# Side-chain replacements in a nanobody against a START-like protein

The target was a START-like domain-containing protein from Spirosomataceae, and the starting binder was a 118-residue nanobody.

Target sequence: MTKHKFVTEFPFKTSPKVLFNYINSAGGLQQWFANHVSIDSDQNYIFEWDETLHKATHVSRPGKSARFDFLDADEGNSLEFKLILGELDGSTYLRISDTSDNDDDDELQDLWEGLISDLKDIVGG

Starting nanobody: QVQLVESGGGLVQAGGSLRLSCVVSGSISKHSTMGWYRQAPGKQRELVAAIRSSGKTKYVDSVKGRFTISKDNAKKTVYLQMNSLKPEDTADYFCNLSLAILNLNEVWGQGTQVTVSS

Backbone model:
Amino acid sequence: MTKHKFVTEFPFKTSPKVLFNYINSAGGLQQWFANHVSIDSDQNYIFEWDETLHKATHVSRPGKSARFDFLDADEGNSLEFKLILGELDGSTYLRISDTSDNDDDDELQDLWEGLISDLKDIVGG
Amino acid sequence: QVQLVESGGGLVQAGGSLRLSCVVSGSISKHSTMGWYRQAPGKQRELVAAIRSSGKTKYVDSVKGRFTISKDNAKKTVYLQMNSLKPEDTADYFCNLSLAILNLNEVWGQGTQVTVSS
């Protein structure tokens, strides 16, 4: 089956520099995105949700984006966080691309809104 | 390991009521969705009701107005109140825990049988 790409964006008041740490580090991601996040000896990220581990390769563009391509049972799933500066209002936008077999955009939007609300509470908007 | 334990199934006459419970053990994401599915013999498993972390609910059309899903976060329990039961509601009912991001993590309970006699 062809994977479905879901894309959504959220504005943030905090600086891109601060926000980038929360999307491109194990410690940052662990604060809002997954229950636990670690990095193995091959520099792969290990995410834990609901006591289940998911391994992904990691590629970053410093200050701009972080991309995770999932491995093993999750092969073909990917996640990209991209920072976009809004030229009209100077706000930082976080663009999220969530690629998987889930094609229920209403459910995905609802879930990402909840996760981003947690992140906004940490970074102050 | 996250585990889901259902209870509350049984034999009931048409028009009656049952309340199913599903207790969650283990450390779960607060953004996970909980739901009930059912499977009658020879049929595919179907969604009955789901409740998201946001509180939004979803029901299959055949149970709207008769079934209510709810949760108690302090007890880590999800409920399915089934009223005005019909023989076609006879099935194994399964509790489910899922996380929609990246279509990750599905945990299933062992199921509880509901039999509705005419």

All structures and binding effects here were computed, so experiments might show otherwise. Numbering runs sequentially along each chain and follows no antibody scheme.

The nanobody's third binding loop, CDR3, set Leu99, Ile101, Leu102 and Leu104 against a largely hydrophobic target surface that included Phe33, Trp49, Phe70, Leu79 and Leu111. In CDR2, Arg52, Ser54 and Lys56 faced an acidic target helix around Asp110. CDR1 reached target Asp118 and, together with the binder's N-terminus, the loop bearing Asp50 and Glu51. Each variant was built on and compared with the best design so far, called the parent.

## 1. Leu97Phe and Ile101Val

In CDR3, Leu97 lay against target Asp50, and Ile101 against target Phe33, Trp49, Leu111, Trp112 and Leu115. In the predictions, Leu97Phe with Ile101Val appeared to compromise binding, so the starting design remained the parent. Phe97 still touched Asp50, but Val101 lost Trp49 and Leu115, and binder Ser32 lost its hydrogen bond to Asp50. Either replacement could have been responsible.

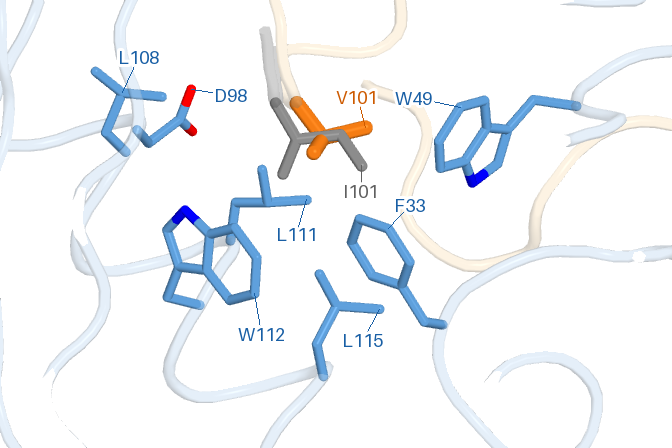
Ile101Val, with the old side chain gray, the new one orange, and target residues including Phe33, Trp49 and Leu115 blue. Only one of the repeated predictions is pictured each time, with dashes for its possible hydrogen bonds; the text counts only contacts that most of the models share.

## 2. Leu102Phe

Leu102 in CDR3 touched target Phe70, Ser78, Leu79 and Asp98, with backbone hydrogen bonds to Asn77 and Asp98. Applied to this binder, Leu102Phe was predicted to be beneficial, and it was carried forward. Phe102 gave up those bonds and rested against target Trp49, Phe70, Asn77 and Leu79. A flat ring probably suited this partly aromatic site better than a branched chain.

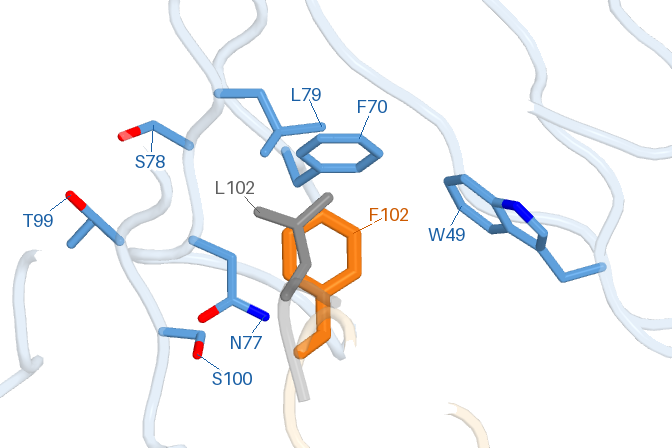
Leu102Phe among target Trp49, Phe70, Asn77 and Leu79.

## 3. Lys56Arg and Asn103Leu

In this parent, CDR2's Lys56 formed a salt bridge with target Asp106, while CDR3's Asn103 touched target Asn102. The variant with Lys56Arg and Asn103Leu performed far worse than the parent in the model and was dropped. Arg56 paired with target Asp110 instead, and Leu103 met target Asp101 and Asn102. The shifted bridge or a greasy side chain on a polar loop may have been costly.

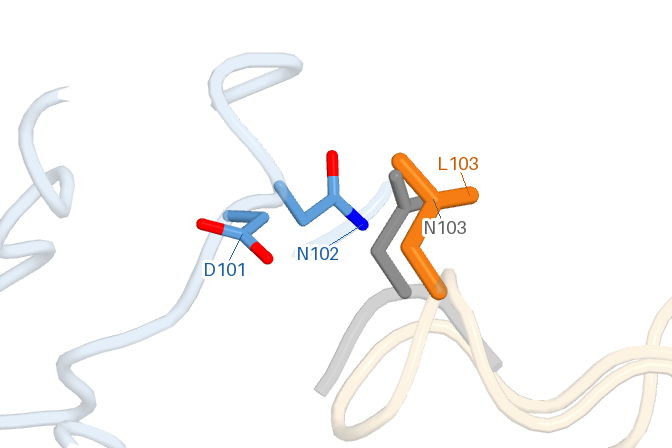
Asn103Leu beside target Asp101 and Asn102.

## 4. Arg52Ser

Arg52 in CDR2 made salt bridges with target Asp104, Asp106 and Asp110 and leaned on Glu107. All told, the Arg52Ser variant was predicted to bind more weakly, and arginine stayed. Ser52 offered only a hydrogen bond to Asp110. Binder Lys58 picked up Asp104, but Lys56 lost Asp106. In this setting, the new contacts apparently did not make up for those lost.

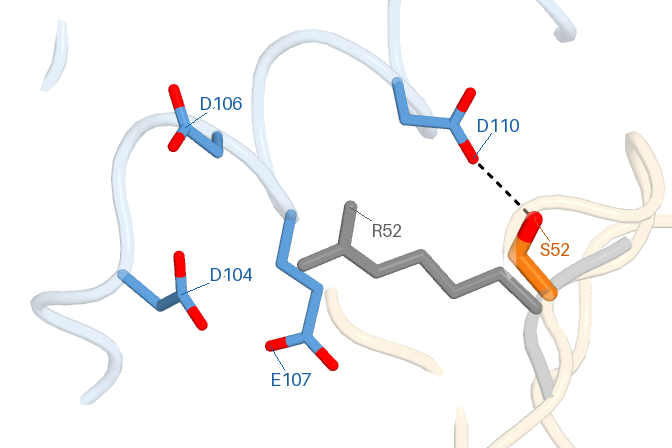
Arg52Ser facing target Asp104, Asp106, Glu107 and Asp110.

## 5. Arg52Ser and Lys56Arg

Binder Arg52 and Lys56 both engaged the target's acidic patch, sharing Asp106. Checked in silico, Arg52Ser with Lys56Arg looked like a large downgrade and was not kept. Both new residues converged on target Asp110, Ser52 through a hydrogen bond and Arg56 through a salt bridge. The loss exceeded that from Arg52Ser alone, suggesting that arginine was a poor substitute at 56 despite its conserved charge.

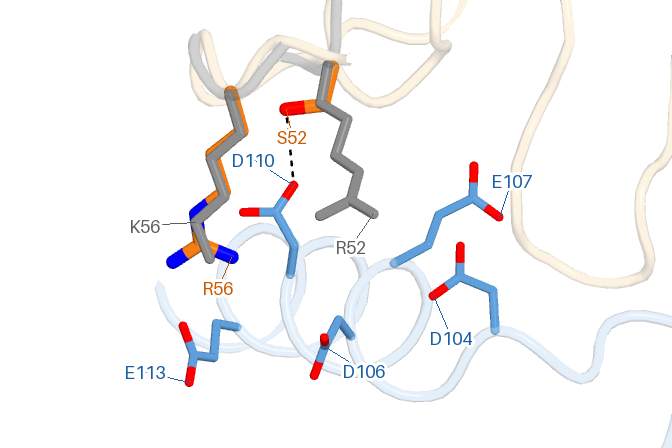
Arg52Ser and Lys56Arg near target Asp104, Asp106 and Asp110.

## 6. Ser98Tyr

Ser98 in CDR3 had no lasting contact with the target. Predicted binding after Ser98Tyr was about the same, and the parent stood. Tyr98 lay against target Glu107 and hydrogen-bonded to it, while binder Val2 lost a backbone bond to target Glu51 and binder Leu97 left target Asp50. Gains and losses may have cancelled.

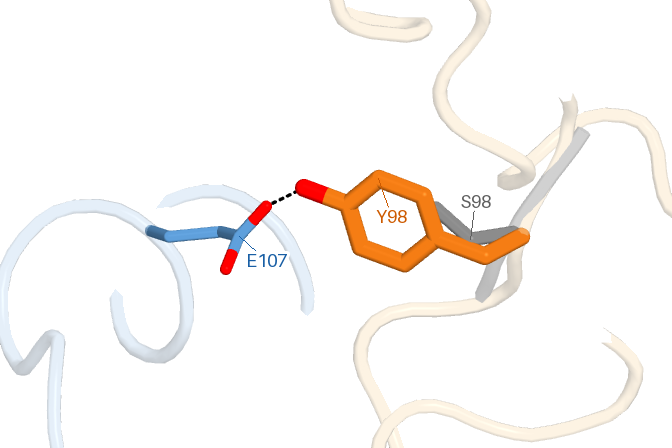
Ser98Tyr next to target Glu107.

## 7. Ser32Asp and Ala100Pro

Ser32 in CDR1 hydrogen-bonded to target Asp50. Ala100 in CDR3 touched target Glu107 and Leu111 and made a backbone bond to target Asn102. In the calculations, Ser32Asp with Ala100Pro appeared to boost binding, and both entered the parent.

Pro100 kept alanine's contacts, and binder Asn103, Leu104 and Asn105 gained interactions with target Asn102 or Trp49. Asp32 sat near the like-charged Asp50, which would ordinarily be unfavorable. Proline restricts the backbone and may have steadied CDR3, but neither replacement was tested alone.

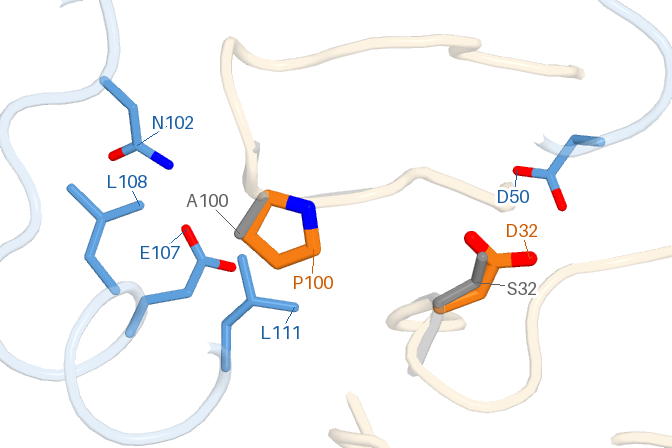
Ala100Pro and Ser32Asp with target Asp50, Asn102, Glu107 and Leu111.

## 8. Phe102Ser and Asn105His

Binder Phe102 now touched target Phe70, Asn77, Ser78, Leu79, Thr99 and Ser100. Further along CDR3, Asn105 hydrogen-bonded to target His54 and the Trp49 backbone. Together, Phe102Ser and Asn105His were predicted to be detrimental, and neither was retained. Ser102 traded packing for hydrogen bonds to target Asn77 and Asp98, while His105 bonded to target Asp50 and His54. Losing the ring was a plausible cost, although His105 may have contributed.

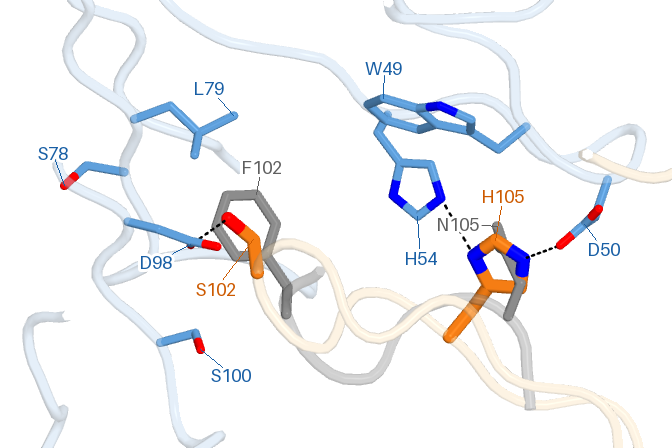
Phe102Ser and Asn105His with target Trp49, Asp50, His54 and Asp98.

## 9. Phe102Asn

Phe102Asn changed only the binder ring that lay against target Phe70, Leu79 and their neighbors. The modelled variant performed worse than the parent and was set aside. The asparagine touched target Phe70, Asn77 and Ser100 and hydrogen-bonded to Asn77 and Asp98, but lost Ser78, Leu79 and Thr99. Added polar bonds seemed unable to replace a ring's broad surface.

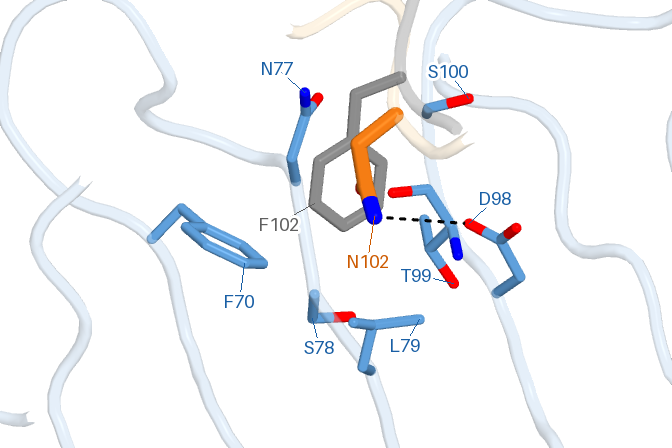
Phe102Asn among target Phe70, Asn77, Leu79 and Asp98.

## 10. Ser98Tyr and Ile101Leu

Binder Ser98 still lacked a stable partner, while Ile101 touched target Phe33, Leu79 and Trp112. Overall, the variant with Ser98Tyr and Ile101Leu was predicted to bind more strongly, and it became the parent. Tyr98 again engaged target Glu107, and Leu101 exchanged Trp112 for target Trp49. Tyrosine's earlier neutral result hinted that leucine or the combination mattered, although that test had used a different parent.

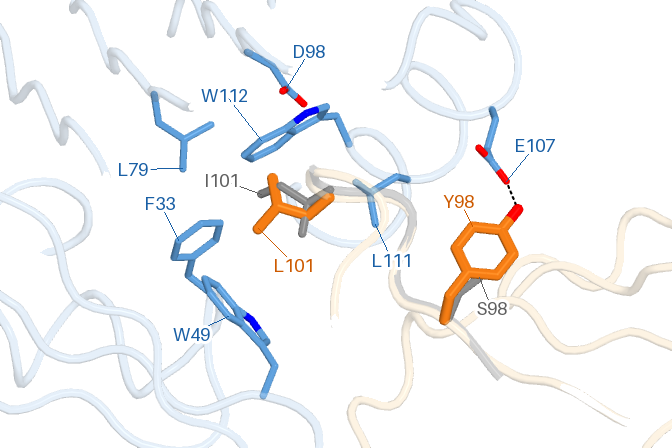
Ile101Leu and Ser98Tyr with target Phe33, Trp49, Leu79 and Glu107.

## 11. Phe102His

Binder Phe102 rested on target Phe70, Asn77, Ser78, Leu79 and Ser100. Checked in silico, Phe102His looked like a wash, so phenylalanine stayed. His102 preserved all of that packing except Ser78 and added a hydrogen bond to target Asp98. Set beside the asparagine result, this suggested that the site accepted polarity when it came on a flat ring.

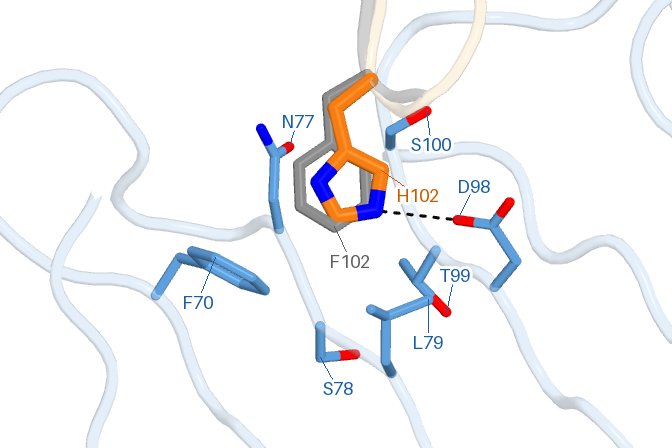
Phe102His among target Phe70, Leu79, Asp98 and Ser100.

## 12. Leu101Ser

Binder Leu101 sat against target Phe33, Trp49 and Leu79. Computed binding after Leu101Ser was essentially unchanged, and leucine was retained. Ser101 hydrogen-bonded to target Asp98, while binder Phe102 left target Phe70, Asn77 and Ser78 for Phe33 and Trp49. The neighboring ring may have compensated by covering the surface that leucine had vacated.

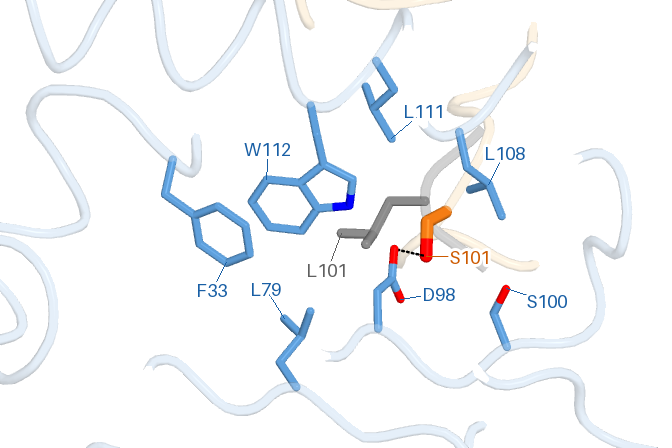
Leu101Ser near target Phe33, Leu79 and Asp98.

## 13. Leu99Gly and Phe102Ile

In CDR3, Leu99 touched target Trp49, and Phe102 occupied its site by target Phe70 and Leu79. According to the model, Leu99Gly with Phe102Ile appeared to compromise binding severely, and the pair was discarded. Gly99 only grazed target Asp50, while Ile102 met Trp49, Phe70 and Leu79. Glycine may have loosened the loop while isoleucine removed the ring, but their effects could not be separated.

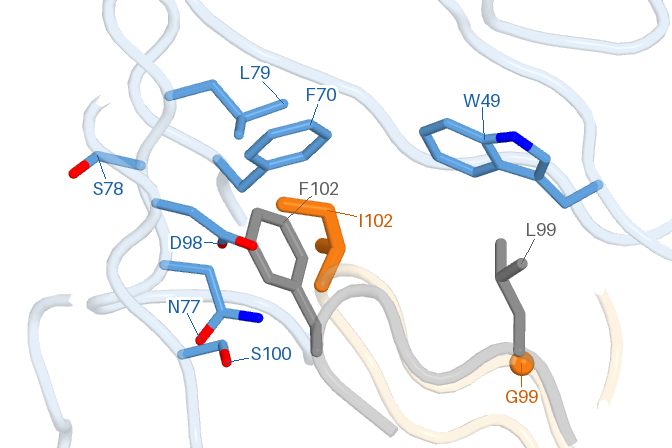
Phe102Ile and Leu99Gly with target Trp49, Phe70, Asn77 and Leu79.

## 14. Ser27Asp and Arg52Gly

Ser27 in CDR1 touched target Glu51 and made a backbone bond to it, while binder Arg52 bridged to target Asp106 and Asp110. On this parent, Ser27Asp with Arg52Gly was predicted to be neutral and was not adopted.

Asp27 kept Glu51 but approached the like-charged target Glu48, and Gly52 lost the salt bridges. Binder Ile28 and Ser53 gained backbone bonds to target Asn35 and Asp110, respectively. These may have compensated, although the contacts did not clearly explain why this pair was tolerated when Arg52Ser had not been.

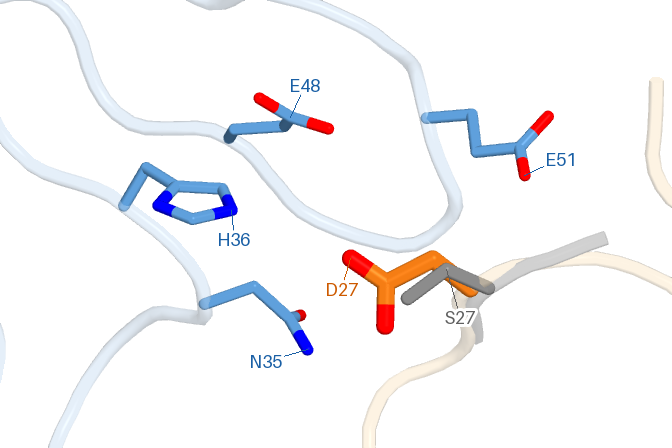
Ser27Asp near target Asn35, Glu48 and Glu51.

## 15. Tyr98Leu

Binder Tyr98 held target Glu107 through packing and a hydrogen bond. The Tyr98Leu variant performed on par with the parent in the prediction, and tyrosine remained. Leu98 made no persistent target contact, which implied that the tyrosine's interaction with Glu107 contributed little.

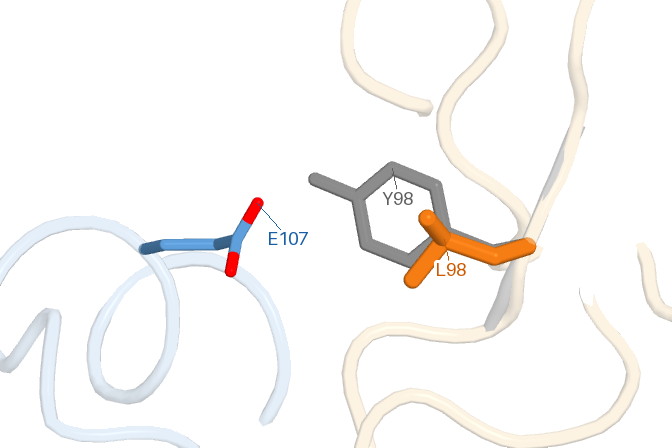
Tyr98Leu beside target Glu107.

## 16. Ile28Val and Leu101Phe

Ile28 in CDR1 only brushed target Asn35 and Asp50, whereas binder Leu101 lay against target Phe33, Trp49 and Leu79. All told, the variant with Ile28Val and Leu101Phe was expected to bind no differently, and the parent was kept. Val28 stayed peripheral. Phe101 added target Phe70, Asp98 and Trp112, but binder Phe102 lost Leu79, so the adjacent rings may have competed for one surface.

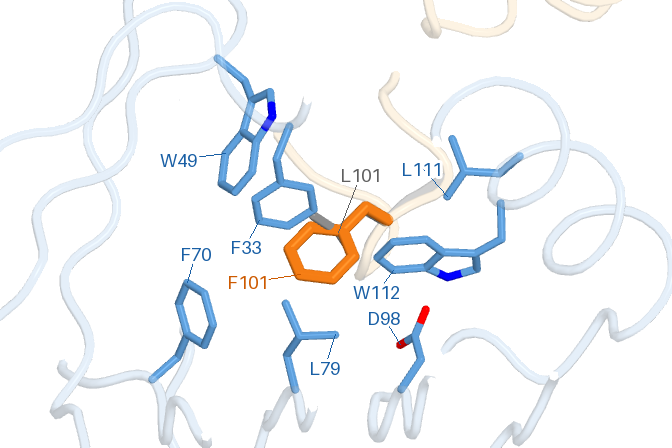
Leu101Phe among target Phe33, Trp49, Phe70 and Trp112.

## The best design and what the target favored

Variant 10 was the best design, with predicted binding far better than at the start and a confidently modelled interface. It carried Ser32Asp, Ser98Tyr, Ala100Pro, Ile101Leu and Leu102Phe.

Final nanobody: QVQLVESGGGLVQAGGSLRLSCVVSGSISKHDTMGWYRQAPGKQRELVAAIRSSGKTKYVDSVKGRFTISKDNAKKTVYLQMNSLKPEDTADYFCNLYLPLFNLNEVWGQGTQVTVSS

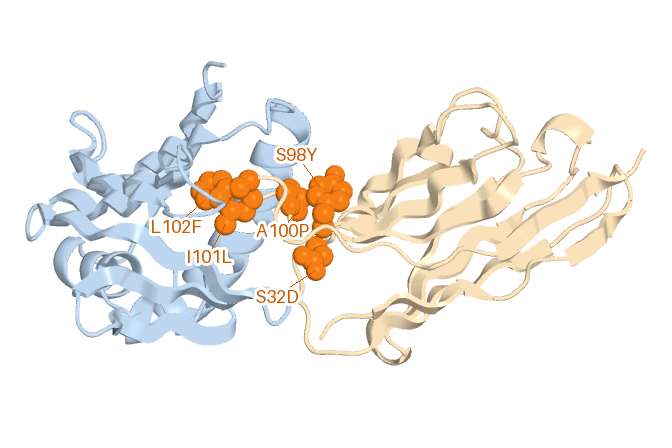
The final complex, with the target pale blue, the binder pale orange and the side chains that differ from the start as orange spheres.

The predictions favored a CDR3 that covered the target's hydrophobic surface around Phe33, Trp49, Phe70 and Leu79. The clearest preference was for a ring at binder position 102, where phenylalanine beat leucine and histidine matched phenylalanine. Position 101 was more permissive, accepting leucine, serine or phenylalanine beside that ring, and position 98 did not need to contact the target. Pro100 and Asp32 were supported only as a pair.

Against the acidic helix, the predictions favored keeping binder Lys56 and, less firmly, Arg52. They argued against serine at 52, arginine at 56 and small polar residues at 102. Gly99 with Ile102, Phe97 with Val101, and Leu103 with Arg56 were also combinations to avoid. Extra hydrogen bonds or wider contact did not by themselves ensure better predicted binding.